Designing a minibinder for a lysine-rich site on a tRNA-binding protein

This site mixes positively charged lysines, small patches of hydrophobic side chains and exposed backbone along strands and loops. A binder must accommodate all three while paying to strip water from the polar groups it covers. The target is a tRNA-binding protein from Bacteroidota, and the binder has 79 residues.

Target sequence: MILDNLFKSFRDLDIRVGTVIDAEFLKKAIKPSYKLKIDFGIIGVLKSSAQITKLYDAEKLVGTQVIAVVNFPKKQVANVMSECLVLGIVNDDEVILLRPDFEVKNGLKIS

Starting binder: NMPSSKDMEALAVVIEEVVDNAKTQAERAAILAKHGYTLEKEEQDKDGNAVLTIAVSKKGHRFAVELSKKGGYEITALN

The two are predicted to dock like this:
């Protein structure tokens, strides 16, 4: 087993908490998605395409905290350059967002 | 040598023209060629979406572009 490589892979992921500051429906995504802007504090504001339209209204997302991977290669989803991957639990066609248990400072790292 | 964010954004503008104006492989290739892109391959995935392999004439960059029947699209850098 190459367990040391697995631990290194996990440590190399840069996973942060951020606050959603804008959310709009992304018309030309292949699957229904929101375009999000997320404030990660000292990291800055990053954009994301997230397939979370089933359970969440866009206006109710603004001001909520999410957890995202911020160091994957960027991906162009329709007219949005997606710069981070928002994490969620996939249950059939529903995606339930991961959130911190307490409100925390934006940009803190998950480990 | 990977393409930049600007390279992918530039292709996205052209893909918008493709999804709005082309229904066949030949039409897609023609629009892409007009903008300096070569359609190297077109396949269909298991969901019926077209998957285009596109090269930039001058830079050697290559992209995968997935197109849904409803005009949605997504661009991934290949190299």
């Amino acid at each position: 087993m190459i367990l040391d490589n697995l631990f290194k892979s996990f440590r190399d992921l840069d996973i942060r908490v951020g606050t959603v500051i804008d959310a709009e429906f992304l018309k030309k995504a292949i699957k229904p998605s929101y375009k999000l802007k997320i404030d990660f504090g000292i990291i800055g504001v990053l954009k994301s395409s997230a397939q979370i339209t089933k359970l969440y209204d866009a206006e109710k997302l603004v001001g909520t905290q999410v957890i995202a991977v911020v160091n994957f290669p960027k991906k162009q989803v329709a007219n949005v350059m997606s710069e981070c991957l928002v994490l969620g639990i996939v249950n059939d066609d529903e995606v339930i967002l991961l959130r911190p248990d307490f409100e925390v400072k934006n940009g803190l790292k998950i480990s | 040598n990977m393409p930049s964010s600007k390279d992918m954004e530039a292709l996205a503008v052209v893909i918008e023209e493709v999804v709005d104006n082309a229904k066949t492989q030949a039409e897609r290739a023609a629009i892409l060629a007009k903008h300096g892109y070569t359609l190297e391959k077109e396949e269909q995935d298991k969901d019926g979406n077209a998957v285009l392999t596109i090269a930039v004439s001058k830079k050697g960059h290559r992209f995968a572009v997935e197109l849904s029947k409803k005009g949605g699209y997504e661009i991934t850098a290949l190299n």

All structures and binding effects here are computed, not measured. Initially, the binder's fourth strand pairs with backbone at target Lys28, Gln76 and Ala78, with its first helix alongside. Each step is compared with the reference, the best design so far.

1. Would Glu9→Ala hurt the binder's grip? No, predicted binding holds steady. This first-helix glutamate only grazes target Gln76 and Met81, and alanine still brushes Gln76, so little seems to be at stake. The reference keeps Glu9.

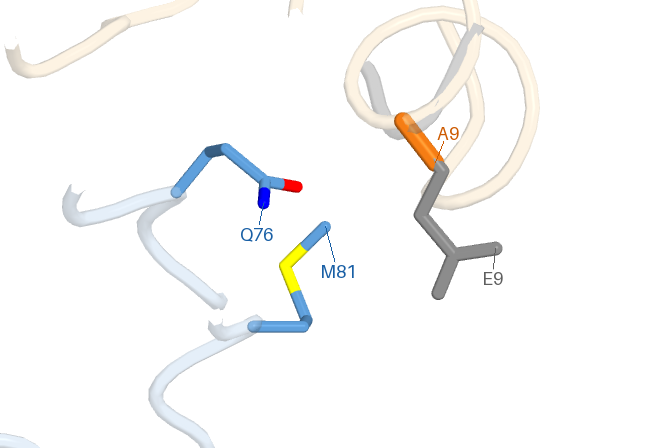
Glu9→Ala near target Gln76 and Met81, with the old side chain gray, the new one orange and target residues blue. The close-ups each come from a single predicted structure, whose polar contacts are dashed; a bond that most other predictions lack is treated as absent in the text.

2. True or false: the Gly71→Tyr variant binds less tightly than the reference. True, predicted binding is far weaker. Gly71, in the fourth strand, lightly touches target Lys28, and with tyrosine no reliable complex emerges. The ring may crowd the site or strain the backbone. Glycine stays.

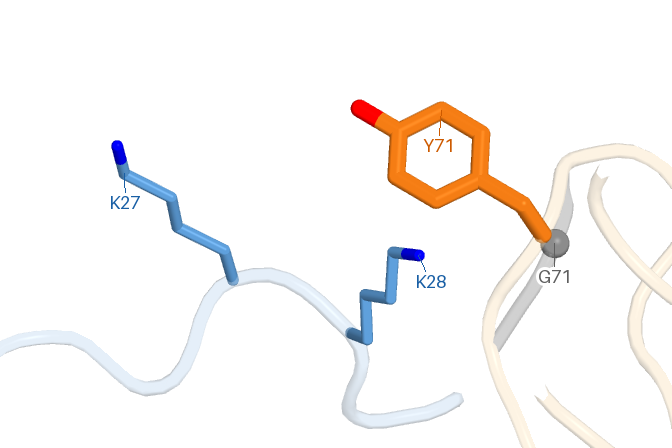
Gly71→Tyr beside target Lys27 and Lys28.

3. Does Val19→Asp hurt binding? Yes, in the prediction it does. The first-helix valine skims target Lys28, whereas aspartate forms a salt bridge with it. However, binder Glu16 loses its own bridge to that lysine, and binder Glu74 leaves target Val77. The new acid seems merely to displace an existing partner, and is dropped.

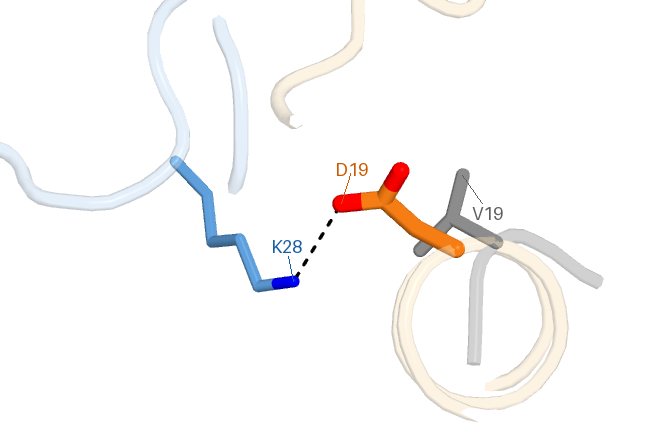
Val19→Asp beside target Lys28.

4. Should we worry about combining Glu9→Leu, Asn49→Leu and Tyr73→Lys? Yes, binding is predicted to worsen sharply, with no dependable pose. Glu9 and second-strand Asn49 are peripheral, but Tyr73 packs against target Lys28 and Ala78 and hydrogen-bonds to nearby backbone. Its loss is a plausible cause, though the mutations cannot be separated. None is kept.

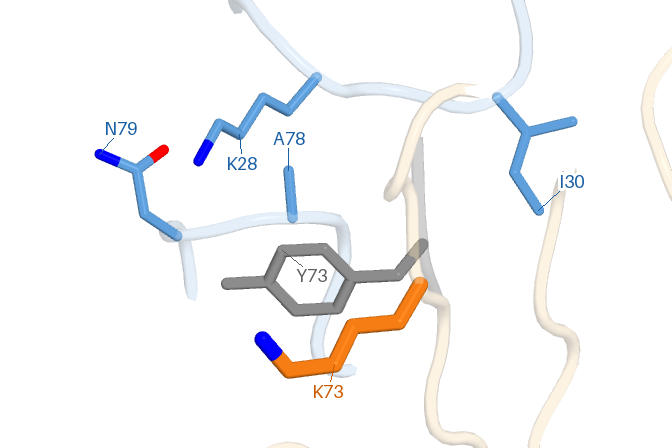
Tyr73→Lys among target Lys28, Ile30, Ala78 and Asn79.

5. Assess whether Glu16→Lys damages binding. It does; modelled binding suffers greatly and no convincing complex forms. Reversing this first-helix charge probably turns a salt bridge with target Lys28 into repulsion. Glu16 remains.

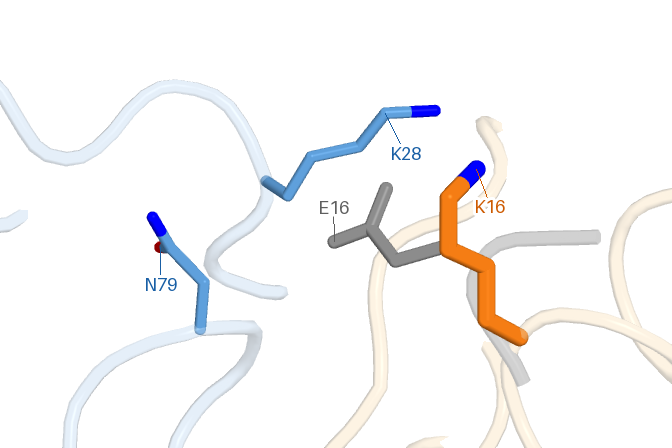
Glu16→Lys near target Lys28 and Asn79.

6. What's the verdict on Ile75→Asn? Unfavourable, with much weaker predicted binding and no trustworthy pose. Binder Ile75 packs on target Gln76 while their backbones hydrogen-bond. Asparagine offers less packing surface and suits strands poorly, which may undo that pairing. It is discarded.

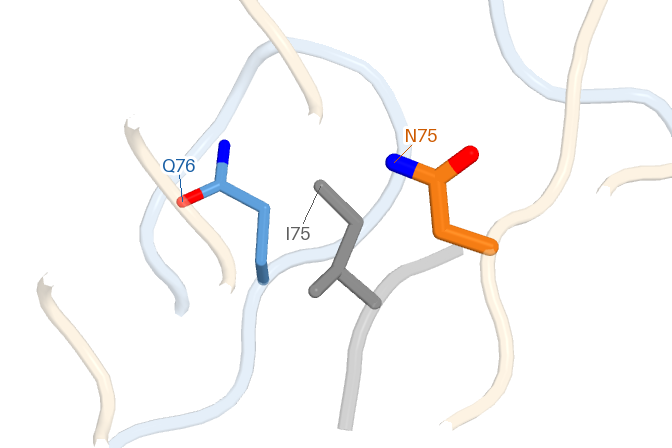
Ile75→Asn opposite target Gln76.

7. Would Ile75→Tyr loosen the binder's hold? No, it is expected to improve it. Tyrosine preserves the backbone pairing and packing with target Gln76, and binder Glu74 now reaches target Ile30. Binder Met8 and Ala12 stop packing on Gln76, and Tyr73 loses its bond to target Asn79. The broad, strand-friendly ring may cover Gln76 well enough to compensate. This becomes the reference.

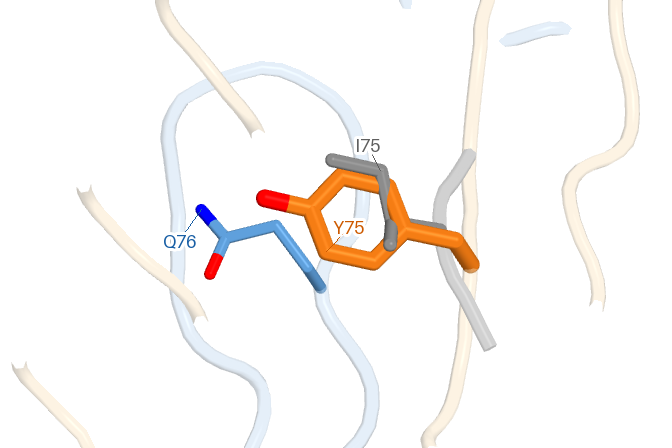
Ile75→Tyr opposite target Gln76.

8. True or false: Glu66→Phe, Tyr73→Leu and Tyr75→Lys together weaken binding. True, the predicted loss is large, and the binder cannot be placed reliably. Third-strand Glu66 had rested on target Ile30, while both tyrosines lay in the paired strand. Removing their rings and adding positive charge near target lysines could each contribute. The reference stands.

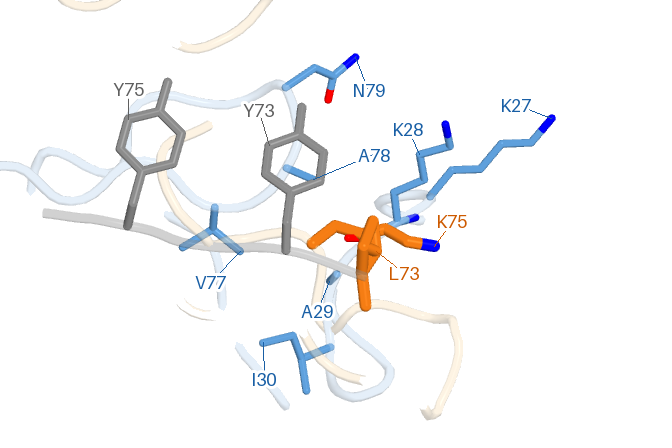
Tyr73→Leu and Tyr75→Lys, laid onto the earlier design's pose, near target Lys28, Ile30, Val77 and Ala78.

9. Does the combination Ser5→Leu, Met8→Phe and Gly72→Thr hurt binding? Yes, severely in the prediction, which yields no credible complex. In the first helix, Ser5 grazes target Lys74 and Met81, and Met8 packs on Met81. Fourth-strand Gly72 skirts the target's Lys28–Ile30 loop. Every replacement is bulkier, so crowding is possible at any of them. All are dropped.

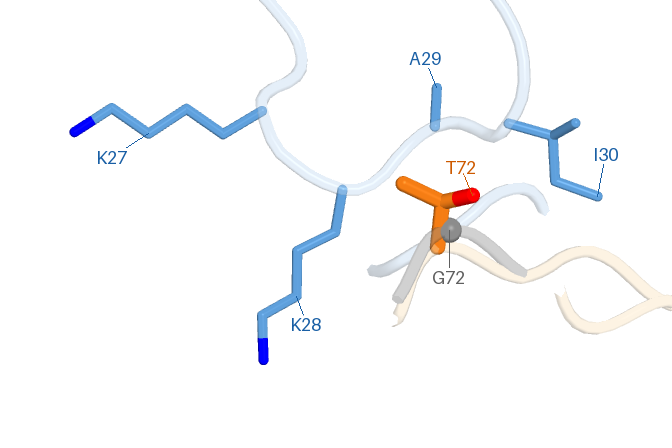
Gly72→Thr beside target Lys27, Lys28, Ala29 and Ile30.

10. Is Gly72→Val alone cause for worry? Yes, binding is predicted to deteriorate badly, again without a dependable pose. Glycine's light contact with the target loop may mean there is no room for a branched side chain. Similarly shaped threonine could therefore have sufficed to spoil the previous step. Gly72 stays.

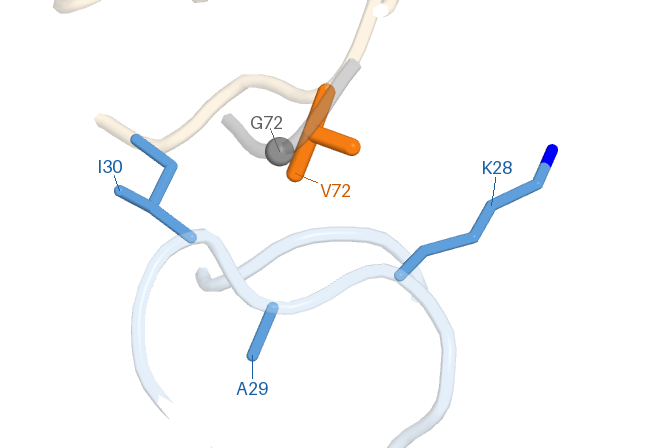
Gly72→Val beside target Lys28, Ala29 and Ile30.

11. Assess whether Tyr75→Asp damages binding. It does; computed binding falls steeply and no convincing arrangement remains. Like asparagine, aspartate is short, polar and poor in strands, so it probably cannot sustain the packing and pairing with target Gln76. Tyrosine is retained.

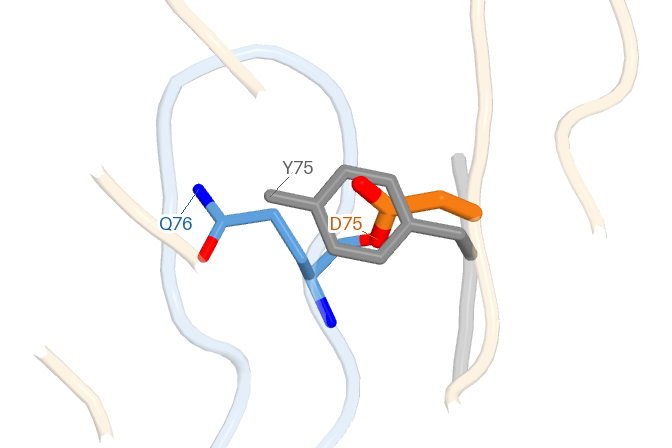
Tyr75→Asp opposite target Gln76.

12. What's the verdict on Tyr75→Leu? Unfavourable, with far weaker modelled binding. Leucine still packs on target Gln76, but the backbone hydrogen bonding there disappears. Binder Met8, Ala12 and Tyr73 regain their earlier contacts, while Glu74 leaves target Ile30. Hydrophobicity alone seems insufficient, perhaps because leucine favours strands less than isoleucine or tyrosine does. Tyr75 stays.

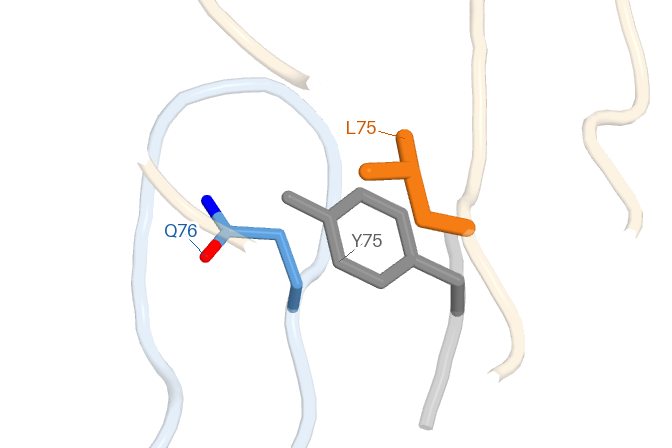
Tyr75→Leu opposite target Gln76.

13. Would Ser68→Tyr, Gly72→Glu and Glu74→Gln together hurt the grip? Yes, they are expected to weaken it greatly, leaving no reliable pose. They enlarge third-strand Ser68 against target Ile30, add a side chain at Gly72 and remove the charge bridging to target Lys75. Any could be responsible, and none is kept.

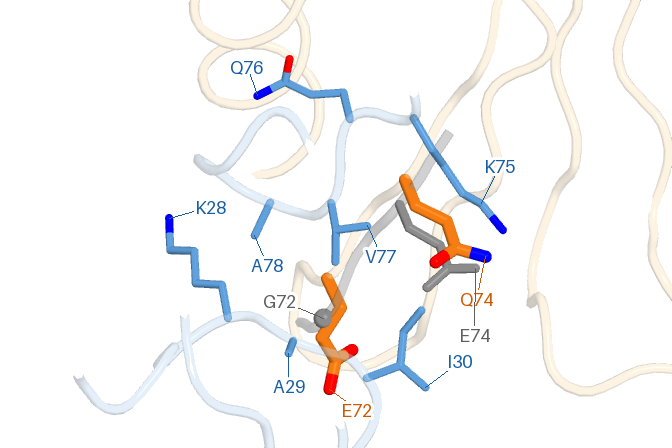
Glu74→Gln and Gly72→Glu near target Lys28, Ile30, Lys75 and Val77.

14. True or false: the Glu74→Asp variant binds less tightly than the reference. True, according to the prediction. Aspartate retains the salt bridge to target Lys75 and packs on Lys75 and Val77, but no longer on Ile30. Glutamate's extra carbon apparently matters alongside its charge, so Glu74 remains.

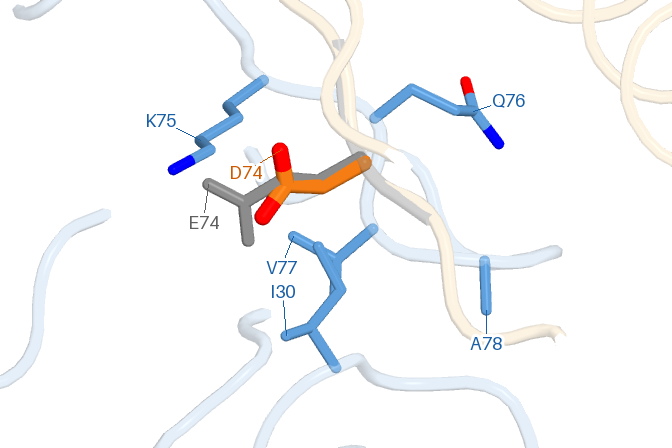
Glu74→Asp among target Ile30, Lys75 and Val77.

15. Does Ala12→Asn hurt binding? No, computed binding is essentially unchanged. The first-helix alanine just brushes target Gln76, while asparagine hydrogen-bonds to the backbone of target Ala78. That bond may only repay the cost of displacing water. The reference keeps alanine.

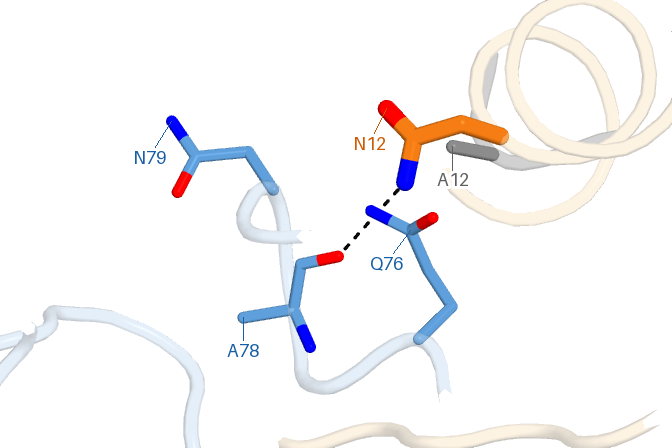
Ala12→Asn near target Gln76, Ala78 and Asn79.

16. Should we fear that Ser5→Asp wrecks binding? No, it is predicted to enhance it. Serine's glancing contacts become a salt bridge with target Lys74 and packing on target Met81, which binder Glu9 now also packs against. Unlike Asp19, this acid engages a lysine that had no bridge from the binder, which probably explains the gain. This becomes the reference.

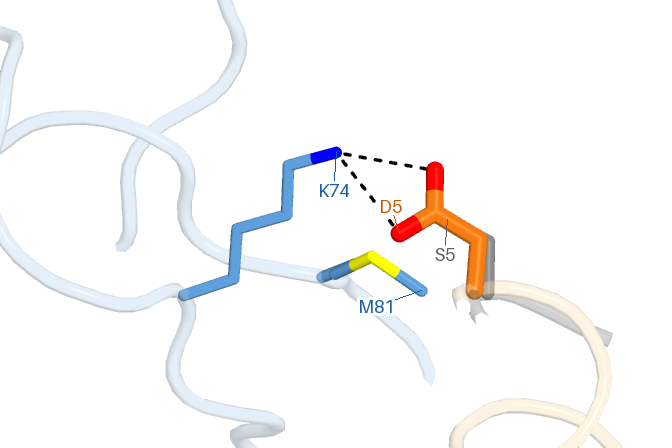
Ser5→Asp beside target Lys74 and Met81.

17. Assess whether Glu66→Phe, Tyr75→Ile and Thr76→Asp together damage binding. They don't; predicted binding is stable. At fourth-strand position 76, aspartate turns a light touch into a salt bridge with target Lys75. Isoleucine maintains pairing with target Gln76, but phenylalanine only grazes target Ile30. Binder Glu9 leaves target Met81, and Tyr73 trades a hydrogen bond to target Ala78 for one to Asn79. Gains and losses may cancel, and the reference stands.

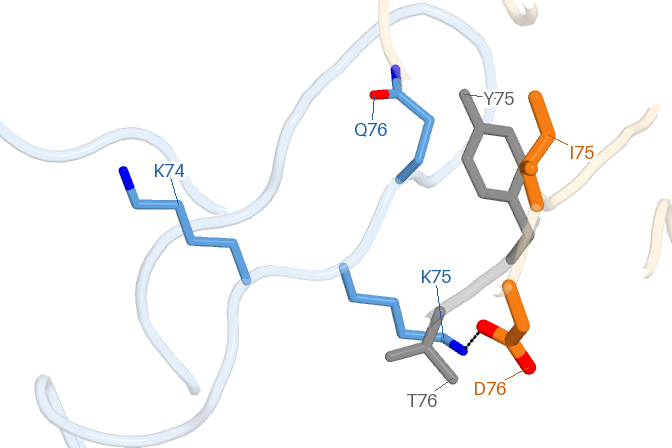
Tyr75→Ile and Thr76→Asp near target Lys74, Lys75 and Gln76.

18. What's the verdict on Val13→Pro, His35→Tyr and Thr76→Glu together? Favourable: modelled binding improves. Positions 13 and 35, in the first and second helices, make no lasting target contact before or after. Glu76 packs along target Lys75, which threonine only brushed, though without a salt bridge. That contact may help, but indirect effects of the other mutations cannot be excluded. All three are kept.

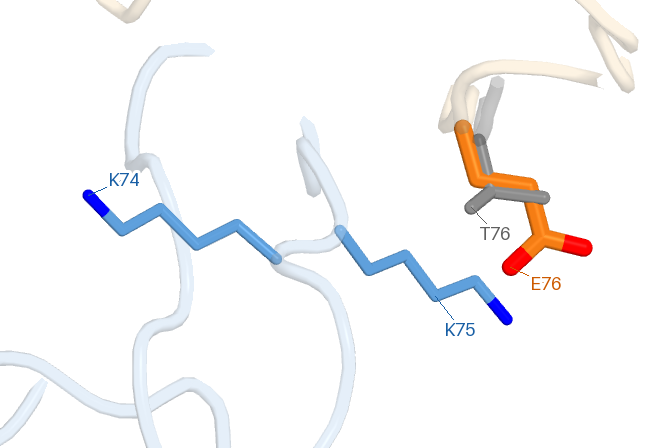
Thr76→Glu beside target Lys74 and Lys75.

The best design overall carries Ser5→Asp, Val13→Pro, His35→Tyr, Ile75→Tyr and Thr76→Glu. It has a confidently modelled interface and far better predicted binding than the start.

Final binder: NMPSDKDMEALAPVIEEVVDNAKTQAERAAILAKYGYTLEKEEQDKDGNAVLTIAVSKKGHRFAVELSKKGGYEYEALN

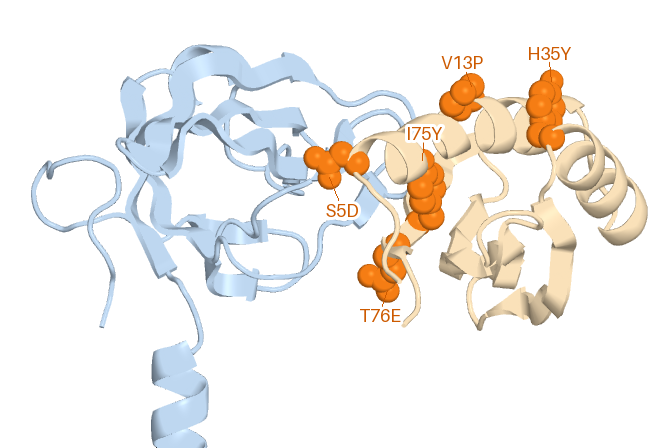
The final complex, with the target pale blue, the binder pale orange and side chains that differ from the start as orange spheres.

The predictions favour a binder whose fourth strand pairs with target backbone. Binder Tyr73 lies against target Lys28 and Ala78, while position 75, opposite target Gln76, prefers tyrosine and tolerates isoleucine. Binder Glu74 supplies both charge for target Lys75 and reach to Ile30 and Val77. Binder Met8 covers target Met81, and Glu66 and Ser68 rest on target Ile30.

They also favour acids spread among the target's lysines: Asp5 at Lys74, Asp20 at Lys28 and possibly Glu76 along Lys75. They argue against another acid at binder position 19, and against lysine at 16, even though Glu16's bridge is absent from the final model. Bulky replacements for binder Gly71 or Gly72, a shorter acid at 74, and asparagine, aspartate or leucine at 75 are all predicted to cost binding.